# Fitting an antibody to a cupin barrel, swap by swap

The surface this antibody covers is a patchwork of strands and loops, with prolines, valines and aromatic rings alongside polar and charged side chains. It belongs to a Cupin 2 conserved barrel domain-containing protein from Nocardia.

Target sequence: MNEWPDWITQLPQITPTFPAQGYLLAGDHGQLVFWQFRAETVVPTHQHGPQIGIVVAGHIELRTDTDTTRTLAAGEMFTLADQQPHAATVAANTLVLEVFADADRYRPTETAGRP

Starting antibody Fv: VH: EVQLVESGGGLVQPGGSLRLSCAASGFTISSYKMNWVRQAPGKGLEWVGEILSSDGSVTTHYAESVKGRFTISRDDSKNSLYLQMNSLKTEDTAVYYCARLPDFDPNTLSPNNDDSPWGQGTTVTVSS VL: DIVMTQTPLSLSVTPGQPASISCKSSQSFSSKTAKYLINWVLQKPGQSPQRLIYEASKLDSGVPDRFSGSGSGTDFTLKISRVEAEDVGVYYCMQTVWFPTFGQGTKLEIK

Predicted structure:
């Protein structure tokens, strides 16, 4: 199983409705999100401020409005412009690092201990 | 109470232009991604394009079949959506609907389960 | 683009009998998030389209419980347990995982 180091998994968490866990490192100039996908996940079309993404382990299929669908494997990077529509299919056992220009792209899931 | 009403359809020759309007009531149109969908006579539904919700900028996307010829715009003061159609072709003949379709909220990483209203449609006929 | 393929394209049903419509996508929608963007739309004769089922399986307000939706992955199904005269029209499956696309439509008629 591909795993982030313990100091990353102890960061504030983002728990989306799809089967993935995000670990958030936020600062004044942007955000880093360390994504863990244990199962195949489809992320539907959406858009937001500028980002880059790096596949750390596993692979993704990235769809954008300007490119044909691309398969990106470990070590490969993608760039998304401001408000560029994109969707992805993320393979099981995949780690992705996302870097956002917006310092408030995500907030931690408020109640990690609250039911 | 939520309603969309299209207008502006008509007969036009190939190469001509036409502007469709969609008036919204019961909700603020600029708060949602809005869509144009068309239906050729006897055919199925085809997505034409979208305009994103916005707080100052206008982002639009189009089906390949209309890109470069059609332009979607919004007038927040009139709570209205528009479709400007230029360089019309006979294959653009259709009933045109404005609609709010299911969406994904990237801030909460969740689907938007709000109502999905459609207008009654307005007919565009492109023939010589 | 994501292709949605419906079968059958036409269906003629005796009142009171069941009906089933299949929709197959060119892309898998097994993620919980993607499934939420699978809809069924009904266009009754002379009317505009209206949402019938959202999130693959949830009935929109006012839709009778004789309708049901199911599916995941690439295969989605709409069922009517007992067809009534008011059910006539064209049924479309639709995805908004990417830019929206519709199935070809299934015309339901009473025989």
């Amino acid at each position: 199983m591909n795993e982030w180091p313990d100091w990353i998994t102890q960061l504030p968490q983002i728990t989306p409705t799809f089967p993935a866990q995000g670990y958030l490192l936020a600062g004044d100039h942007g955000q880093l999100v360390f994504w863990q996908f244990r199962a195949e996940t489809v992320v539907p079309t959406h858009q937001h401020g500028p980002q880059i993404g790096i596949v750390v382990a596993g692979h993704i299929e990235l769809r954008t409005d300007t490119d044909t669908t691309r398969t990106l494997a470990a070590g490969e990077m993608f760039t998304l412009a401001d408000q560029q529509p994109h969707a992805a299919t993320v393979a099981a056992n995949t780690l992705v690092l996302e870097v956002f220009a917006d310092a408030d792209r995500y907030r931690p899931t408020e109640t990690a201990g609250r039911p | 109470e939520v309603q969309l009403v299209e207008s502006g359809g008509g007969l036009v020759q190939p190469g001509g232009s036409l502007r469709l309007s969609c008036a919204a009531s019961g909700f603020t149109i600029s708060s949602y991604k809005m869509n144009w969908v068309r239906q050729a006579p006897g055919k199925g539904l085809e997505w034409v394009g979208e305009i994103l919700s916005s707080d100052g900028s206008v982002t639009t996307h189009y089906a390949e079949s209309v890109k470069g010829r059609f332009t979607i715009s919004r007038d927040d003061s009139k709570n209205s959506l528009y479709l400007q159609m230029n360089s019309l072709k006979t294959e653009d003949t259709a009933v045109y609907y404005c609609a709010r379709l299911p969406d994904f909220d990237p801030n909460t990483l969740s689907p938007n389960n709000d109502d999905s209203p459609w207008g009654q449609g307005t007919t565009v006929t492109v023939s010589s | 683009d994501i292709v949605m393929t419906q079968t059958p394209l036409s269906l003629s049903v005796t009142p009171g009998q069941p009906a089933s419509i299949s929709c197959k996508s060119s892309q898998s929608f097994s993620s919980k998030t993607a499934k939420y963007l699978i809809n069924w739309v009904l266009q009754k004769p002379g009317q505009s389209p209206q949402r019938l089922i959202y999130e693959a399986s949830k009935l929109d307000s006012g839709v009778p419980d004789r309708f049901s939706g199911s599916g995941s992955g690439t295969d989605f199904t709409l069922k009517i347990s007992r067809v009534e005269a008011e059910d006539v029209g064209v049924y479309y499956c639709m995805q908004t995982v990417w830019f929206p696309t519709f199935g070809q439509g299934t015309k339901l008629e009473i025989k």

All structures and binding effects here are computed predictions, not measurements. H: and L: mark the antibody's heavy and light chains, each numbered sequentially, and unprefixed residues belong to the target. Each mutant is made from, and compared with, the best design so far.

## 1. What does H:Phe104Trp + L:Gln27Tyr + L:Ser31Met + L:Ala34Ile do?

It is predicted to impair binding. All four swaps add bulk to CDR-H3 or CDR-L1, but neither the start nor the mutant can be placed reliably on the target, so contacts cannot explain the loss.

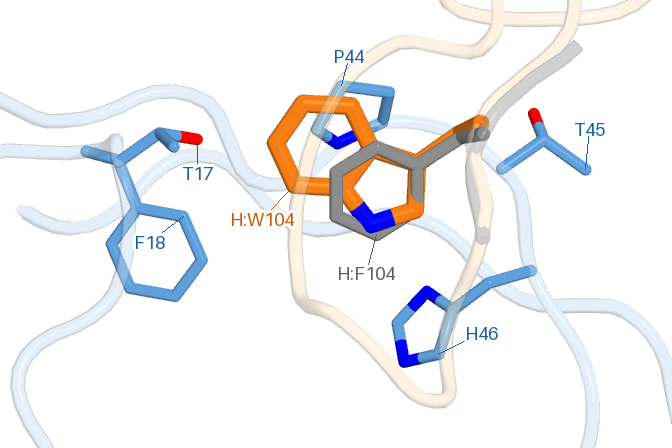
H:Phe104Trp, with the old side chain gray, the new one orange, and target residues including Phe18, Pro44 and His46 blue. These views use one predicted model apiece and draw its polar contacts as dashes; the discussion ignores those that don't recur across predictions.

## 2. How does L:Phe99Arg fare?

This swap is predicted to destabilize the complex. It trades an aromatic ring in CDR-L3 for a flexible, positive side chain. With the binding geometry still uncertain, the cause remains open.

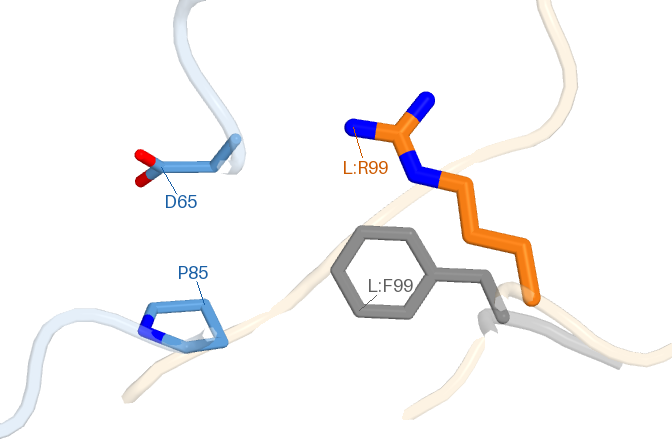
L:Phe99Arg with target Asp65 and Pro85.

## 3. What about L:Trp98Gln?

The prediction is impaired binding. Glutamine offers much less nonpolar surface than tryptophan, which may matter, although neither version has a trustworthy pose. The start remains the best design so far.

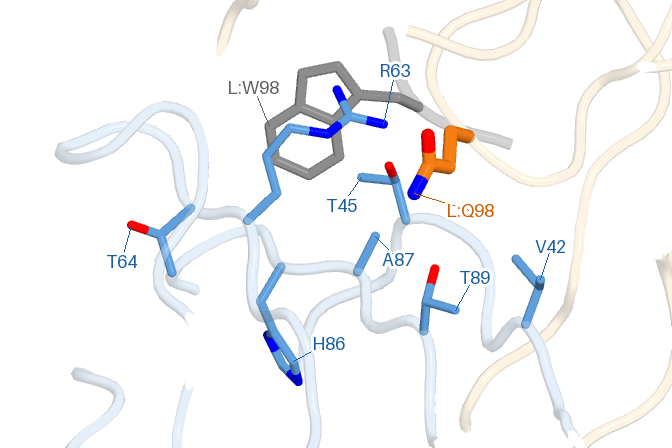
L:Trp98Gln with target residues including Thr45, Arg63 and His86.

## 4. What happens with L:Val97Phe?

It is predicted to stabilize the complex greatly, and it is carried forward. The antibody now adopts a well-defined pose. The new CDR-L3 ring rests against Val42, Val43, Pro44, Ala87 and Ala88, while the residue's backbone hydrogen-bonds to that of Thr45.

These small, nonpolar target side chains suit a broad hydrophobic partner. Valine is hydrophobic too, but probably too short to cover them.

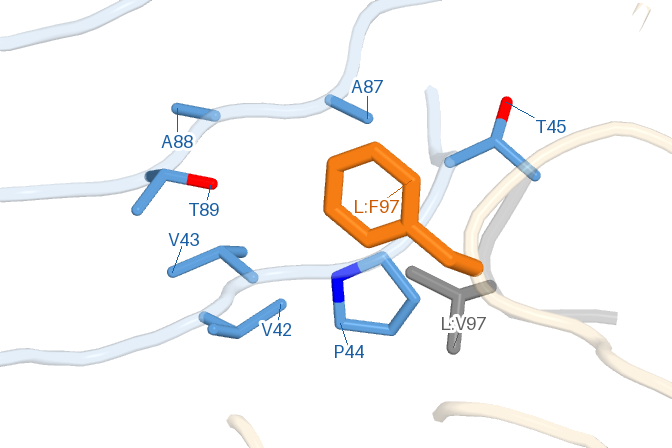
L:Val97Phe beside the target stretches Val42 to Thr45 and Ala87 to Thr89.

## 5. What comes of H:Asn107Asp + H:Leu109Phe + L:Tyr36Lys + L:Phe97Val?

This mutant is predicted to impair binding severely, and its pose becomes uncertain. Beforehand, H:Leu109 packs against Pro16, Trp35 and Tyr106, H:Asn107 grazes Arg105 and Tyr106, and L:Tyr36 touches Pro44 and hydrogen-bonds to the Val42 backbone. Undoing L:Phe97 is a likely cause, though the other swaps may contribute.

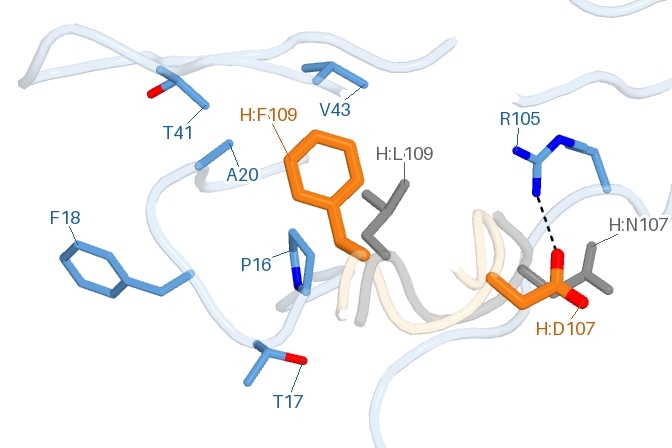
H:Leu109Phe + H:Asn107Asp with target residues including Pro16, Phe18 and Arg105.

## 6. How does L:Phe97Asp compare?

It is predicted to destabilize the complex sharply, leaving no dependable pose. Aspartate is short and charged, and burying it against the valines and alanines that phenylalanine covers would probably be costly. Together with the valine result, this suggests the position needs both size and hydrophobicity.

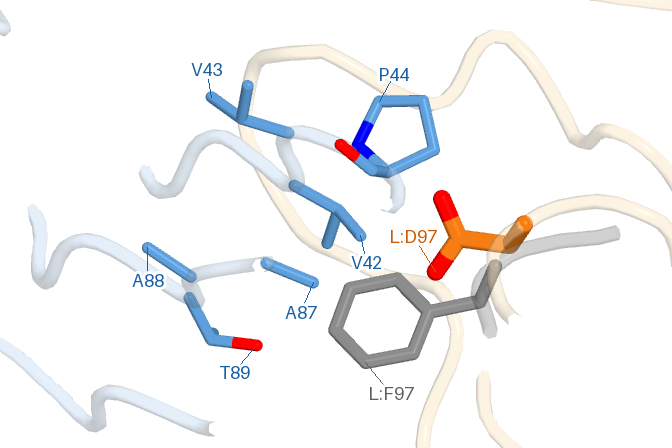
L:Phe97Asp laid onto the earlier design's pose, with target residues including Val42, Pro44 and Ala87.

## 7. What is the effect of H:Leu52Gln + H:Phe104Gln + L:Ala34Tyr + L:Trp98His?

Predicted binding is badly impaired. In the best design so far, H:Phe104 lies against Phe18, Val43, Pro44 and His46, and L:Trp98 spans Thr45, Arg63 to Asp65, and Pro85 to Ala87. H:Leu52 meets Gln47, and L:Ala34 meets Val42.

Replacing two large aromatics with smaller, more polar residues plausibly removes much of that packing. The mutant cannot be positioned with confidence, however, and no single swap can be blamed.

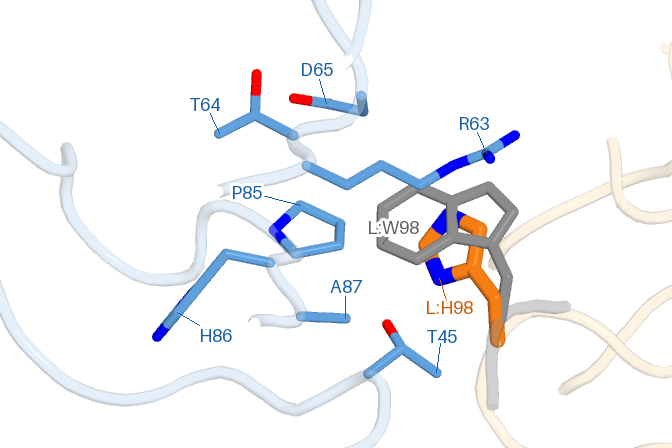
L:Trp98His overlaid on the earlier design's pose, with target residues including Thr45, Arg63 and Pro85.

## 8. Where does H:Phe104Met + H:Pro106Met + L:Ala34Tyr + L:Trp98Gln lead?

The set is predicted to destabilize the complex heavily, and no clear pose remains. The same two aromatics go, and tyrosine again replaces the small alanine beside Val42. Also lost is H:Pro106, which touches His46 and makes a backbone hydrogen bond to Arg105. Reduced packing, crowding or a floppier CDR-H3 could each play a part.

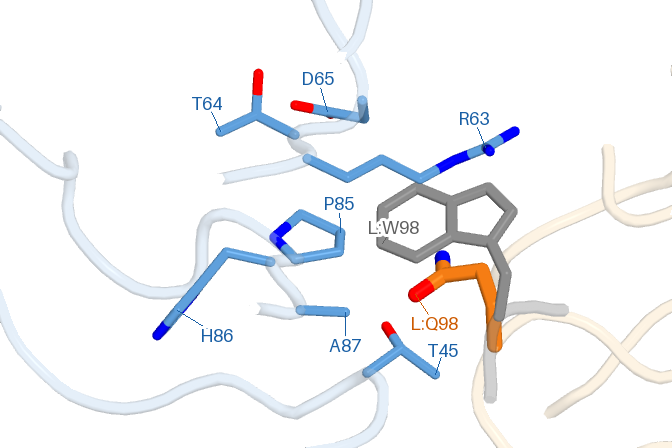
L:Trp98Gln placed on the earlier design's pose, with target residues including Arg63, Asp65 and His86.

## 9. What does H:Ser57Lys do?

It is predicted to improve binding, and it joins L:Phe97 in the best design so far. This CDR-H2 serine has no consistent target contact, whereas the longer, positive lysine forms a salt bridge with Asp82.

Its neighbors engage too. H:Ser54 now packs against Gln47 and hydrogen-bonds to Gln83, and H:Asp55 bonds to the Gly49 backbone. The charge pair may help seat the whole loop.

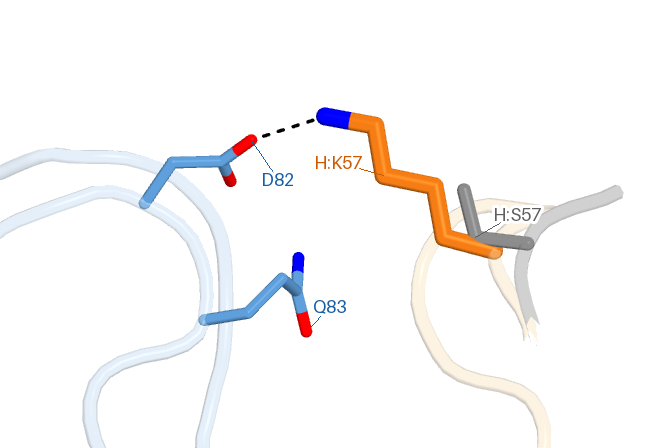
H:Ser57Lys with target Asp82 and Gln83.

## 10. How about H:Leu52Asp + L:Ser30Met + L:Ala34Glu + L:Trp98Pro?

These swaps are predicted to impair binding greatly, and the pose is no longer reliable. Proline cannot reproduce the broad footprint of L:Trp98 and may distort CDR-L3. Negative charges also replace H:Leu52 against Gln47 and L:Ala34 near Val42, while L:Ser30 only brushes Glu40 to begin with. The individual effects cannot be separated.

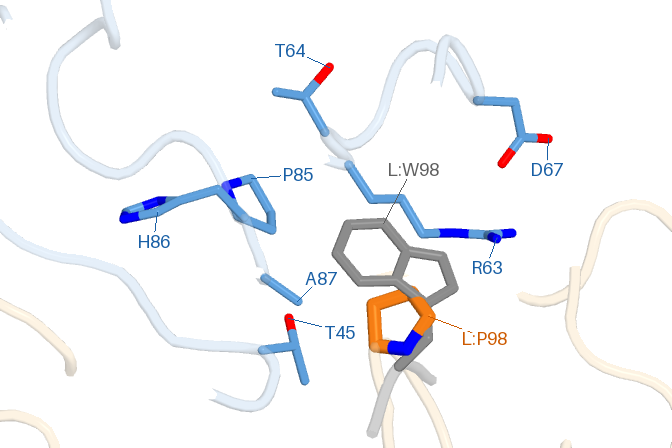
L:Trp98Pro superimposed on the earlier design's pose, with target residues including Thr45, Arg63 and Pro85.

## 11. What follows from H:Leu109Gly?

The swap is predicted to destabilize the complex, so leucine stays. Glycine keeps the backbone hydrogen bond to Thr17 but gives up the packing against Pro16, Phe18, Trp35 and Tyr106. Because this is the only swap, it suggests that covering this ring-rich patch matters, though glycine's flexibility may add to the cost.

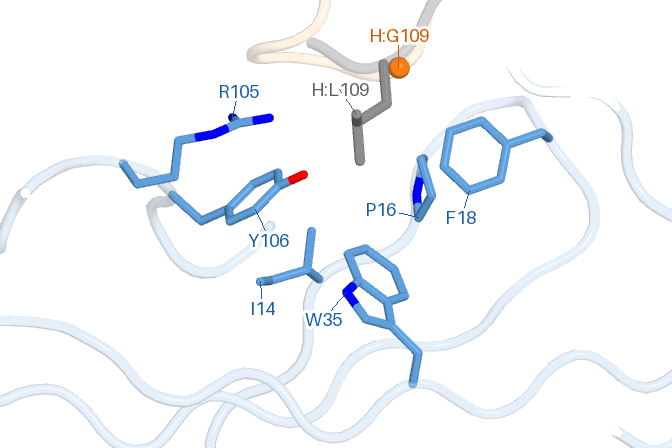
H:Leu109Gly with target residues including Pro16, Phe18, Trp35 and Tyr106.

## 12. How does H:Ser54Glu + H:Ser110Lys + H:Pro111Tyr + L:Ser30Met fare?

It is predicted to stabilize the complex, and all four swaps are kept. Where H:Pro111 only skims Thr17, tyrosine packs against Phe18 and Pro44 and hydrogen-bonds to the Val42 backbone. Its ring and hydroxyl suit a nonpolar surface edged by backbone groups.

H:Glu54 stays against Gln47 but loses serine's bond to Gln83. H:Lys110 and L:Met30 remain in marginal contact with Thr17 and Glu40, respectively. The clearest new contacts are the tyrosine's, but the gain can only be credited to the set.

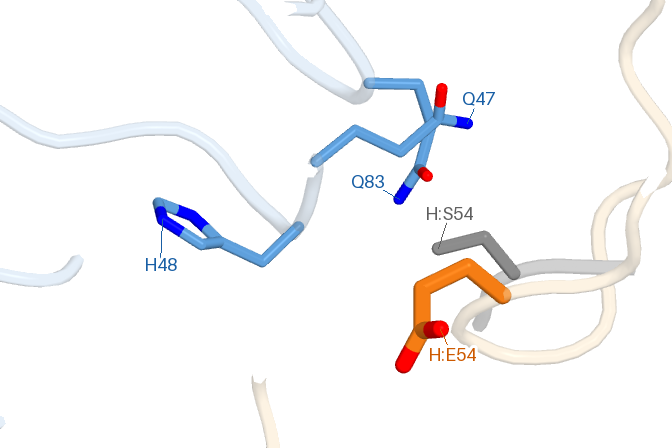
H:Ser54Glu with target Gln47, His48 and Gln83.

## 13. What about H:Lys110Gln + L:Gln27Ser + L:Phe29Tyr + L:Leu37Ile?

Predicted binding is essentially unchanged, and the swaps are not kept. L:Ile37 covers Val42 and Pro44 as leucine does. H:Gln110 settles against Thr17 and L:Tyr29 grazes Val42, while L:Ser27 loses faint contacts with Glu61, Arg63 and Thr89.

Elsewhere, the backbones of H:Leu109 and Thr17 form a hydrogen bond, and L:Thr33 reaches Pro19. New contacts do not always add up to a predicted gain.

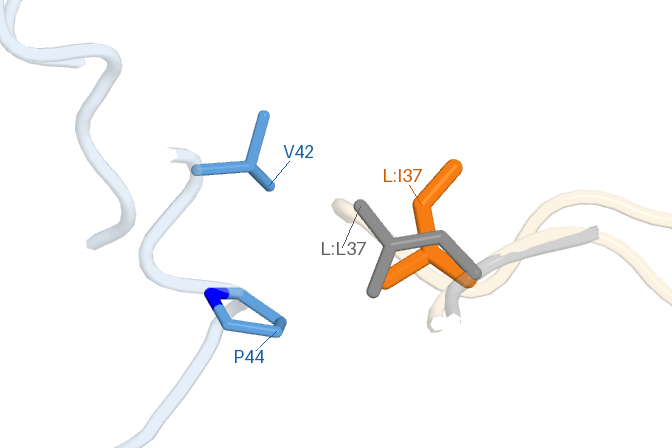
L:Leu37Ile with target Val42 and Pro44.

## 14. What happens with H:Thr59Gln + H:Phe104Met + H:Tyr111Met + L:Thr33Trp?

This mutant is predicted to impair binding and is set aside. H:Met104 keeps most of phenylalanine's partners but loses Val43. H:Met111 shifts to Thr17 and L:Trp33 to Pro19, each giving up Phe18 and a hydrogen bond to the Val42 backbone.

Gln47 loses its hydrogen bond from H:Thr59 and its packing with H:Leu52 and H:Glu54. Fresh contacts around Thr15 and Thr17 apparently do not make up for these combined losses.

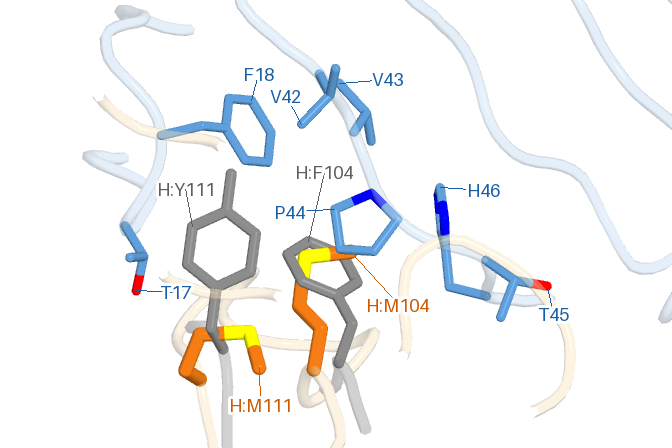
H:Phe104Met + H:Tyr111Met with target residues including Thr17, Phe18, Val42 and Pro44.

## The resulting design

The best design overall is mutant 12, which carries H:Ser54Glu + H:Ser57Lys + H:Ser110Lys + H:Pro111Tyr + L:Ser30Met + L:Val97Phe. Together these are predicted to improve binding greatly over the start, with a confidently modelled interface.

Its sequence: VH: EVQLVESGGGLVQPGGSLRLSCAASGFTISSYKMNWVRQAPGKGLEWVGEILSEDGKVTTHYAESVKGRFTISRDDSKNSLYLQMNSLKTEDTAVYYCARLPDFDPNTLKYNNDDSPWGQGTTVTVSS VL: DIVMTQTPLSLSVTPGQPASISCKSSQSFMSKTAKYLINWVLQKPGQSPQRLIYEASKLDSGVPDRFSGSGSGTDFTLKISRVEAEDVGVYYCMQTFWFPTFGQGTKLEIK

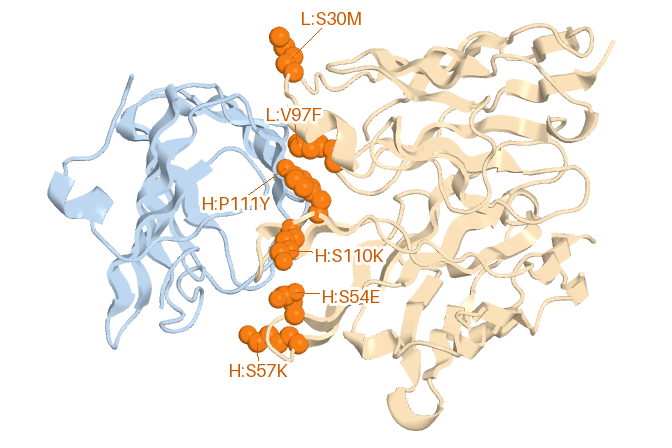
The whole final complex, with the target pale blue, the antibody pale orange and side chains that differ from the start as orange spheres.

## What this target wants from a binder

Above all, the predictions favor a large hydrophobic ring at L:97, covering Val42 to Pro44, Ala87 and Ala88. Single swaps also support tryptophan at L:98, phenylalanine at L:99 against Pro85, leucine at H:109 against the patch around Trp35, and a long, positive side chain at H:57 to reach Asp82.

More tentatively, since the evidence comes from combined swaps, they favor H:Phe104 and H:Tyr111 over Phe18 and Pro44, along with hydrogen bonds to the Val42 backbone and Gln47.

They argue against small or acidic residues at L:97, polar replacements for the neighboring CDR-L3 aromatics, and removing the side chain at H:109. Bulk alone is no recipe: the favored side chains match the chemistry of the surface they reach.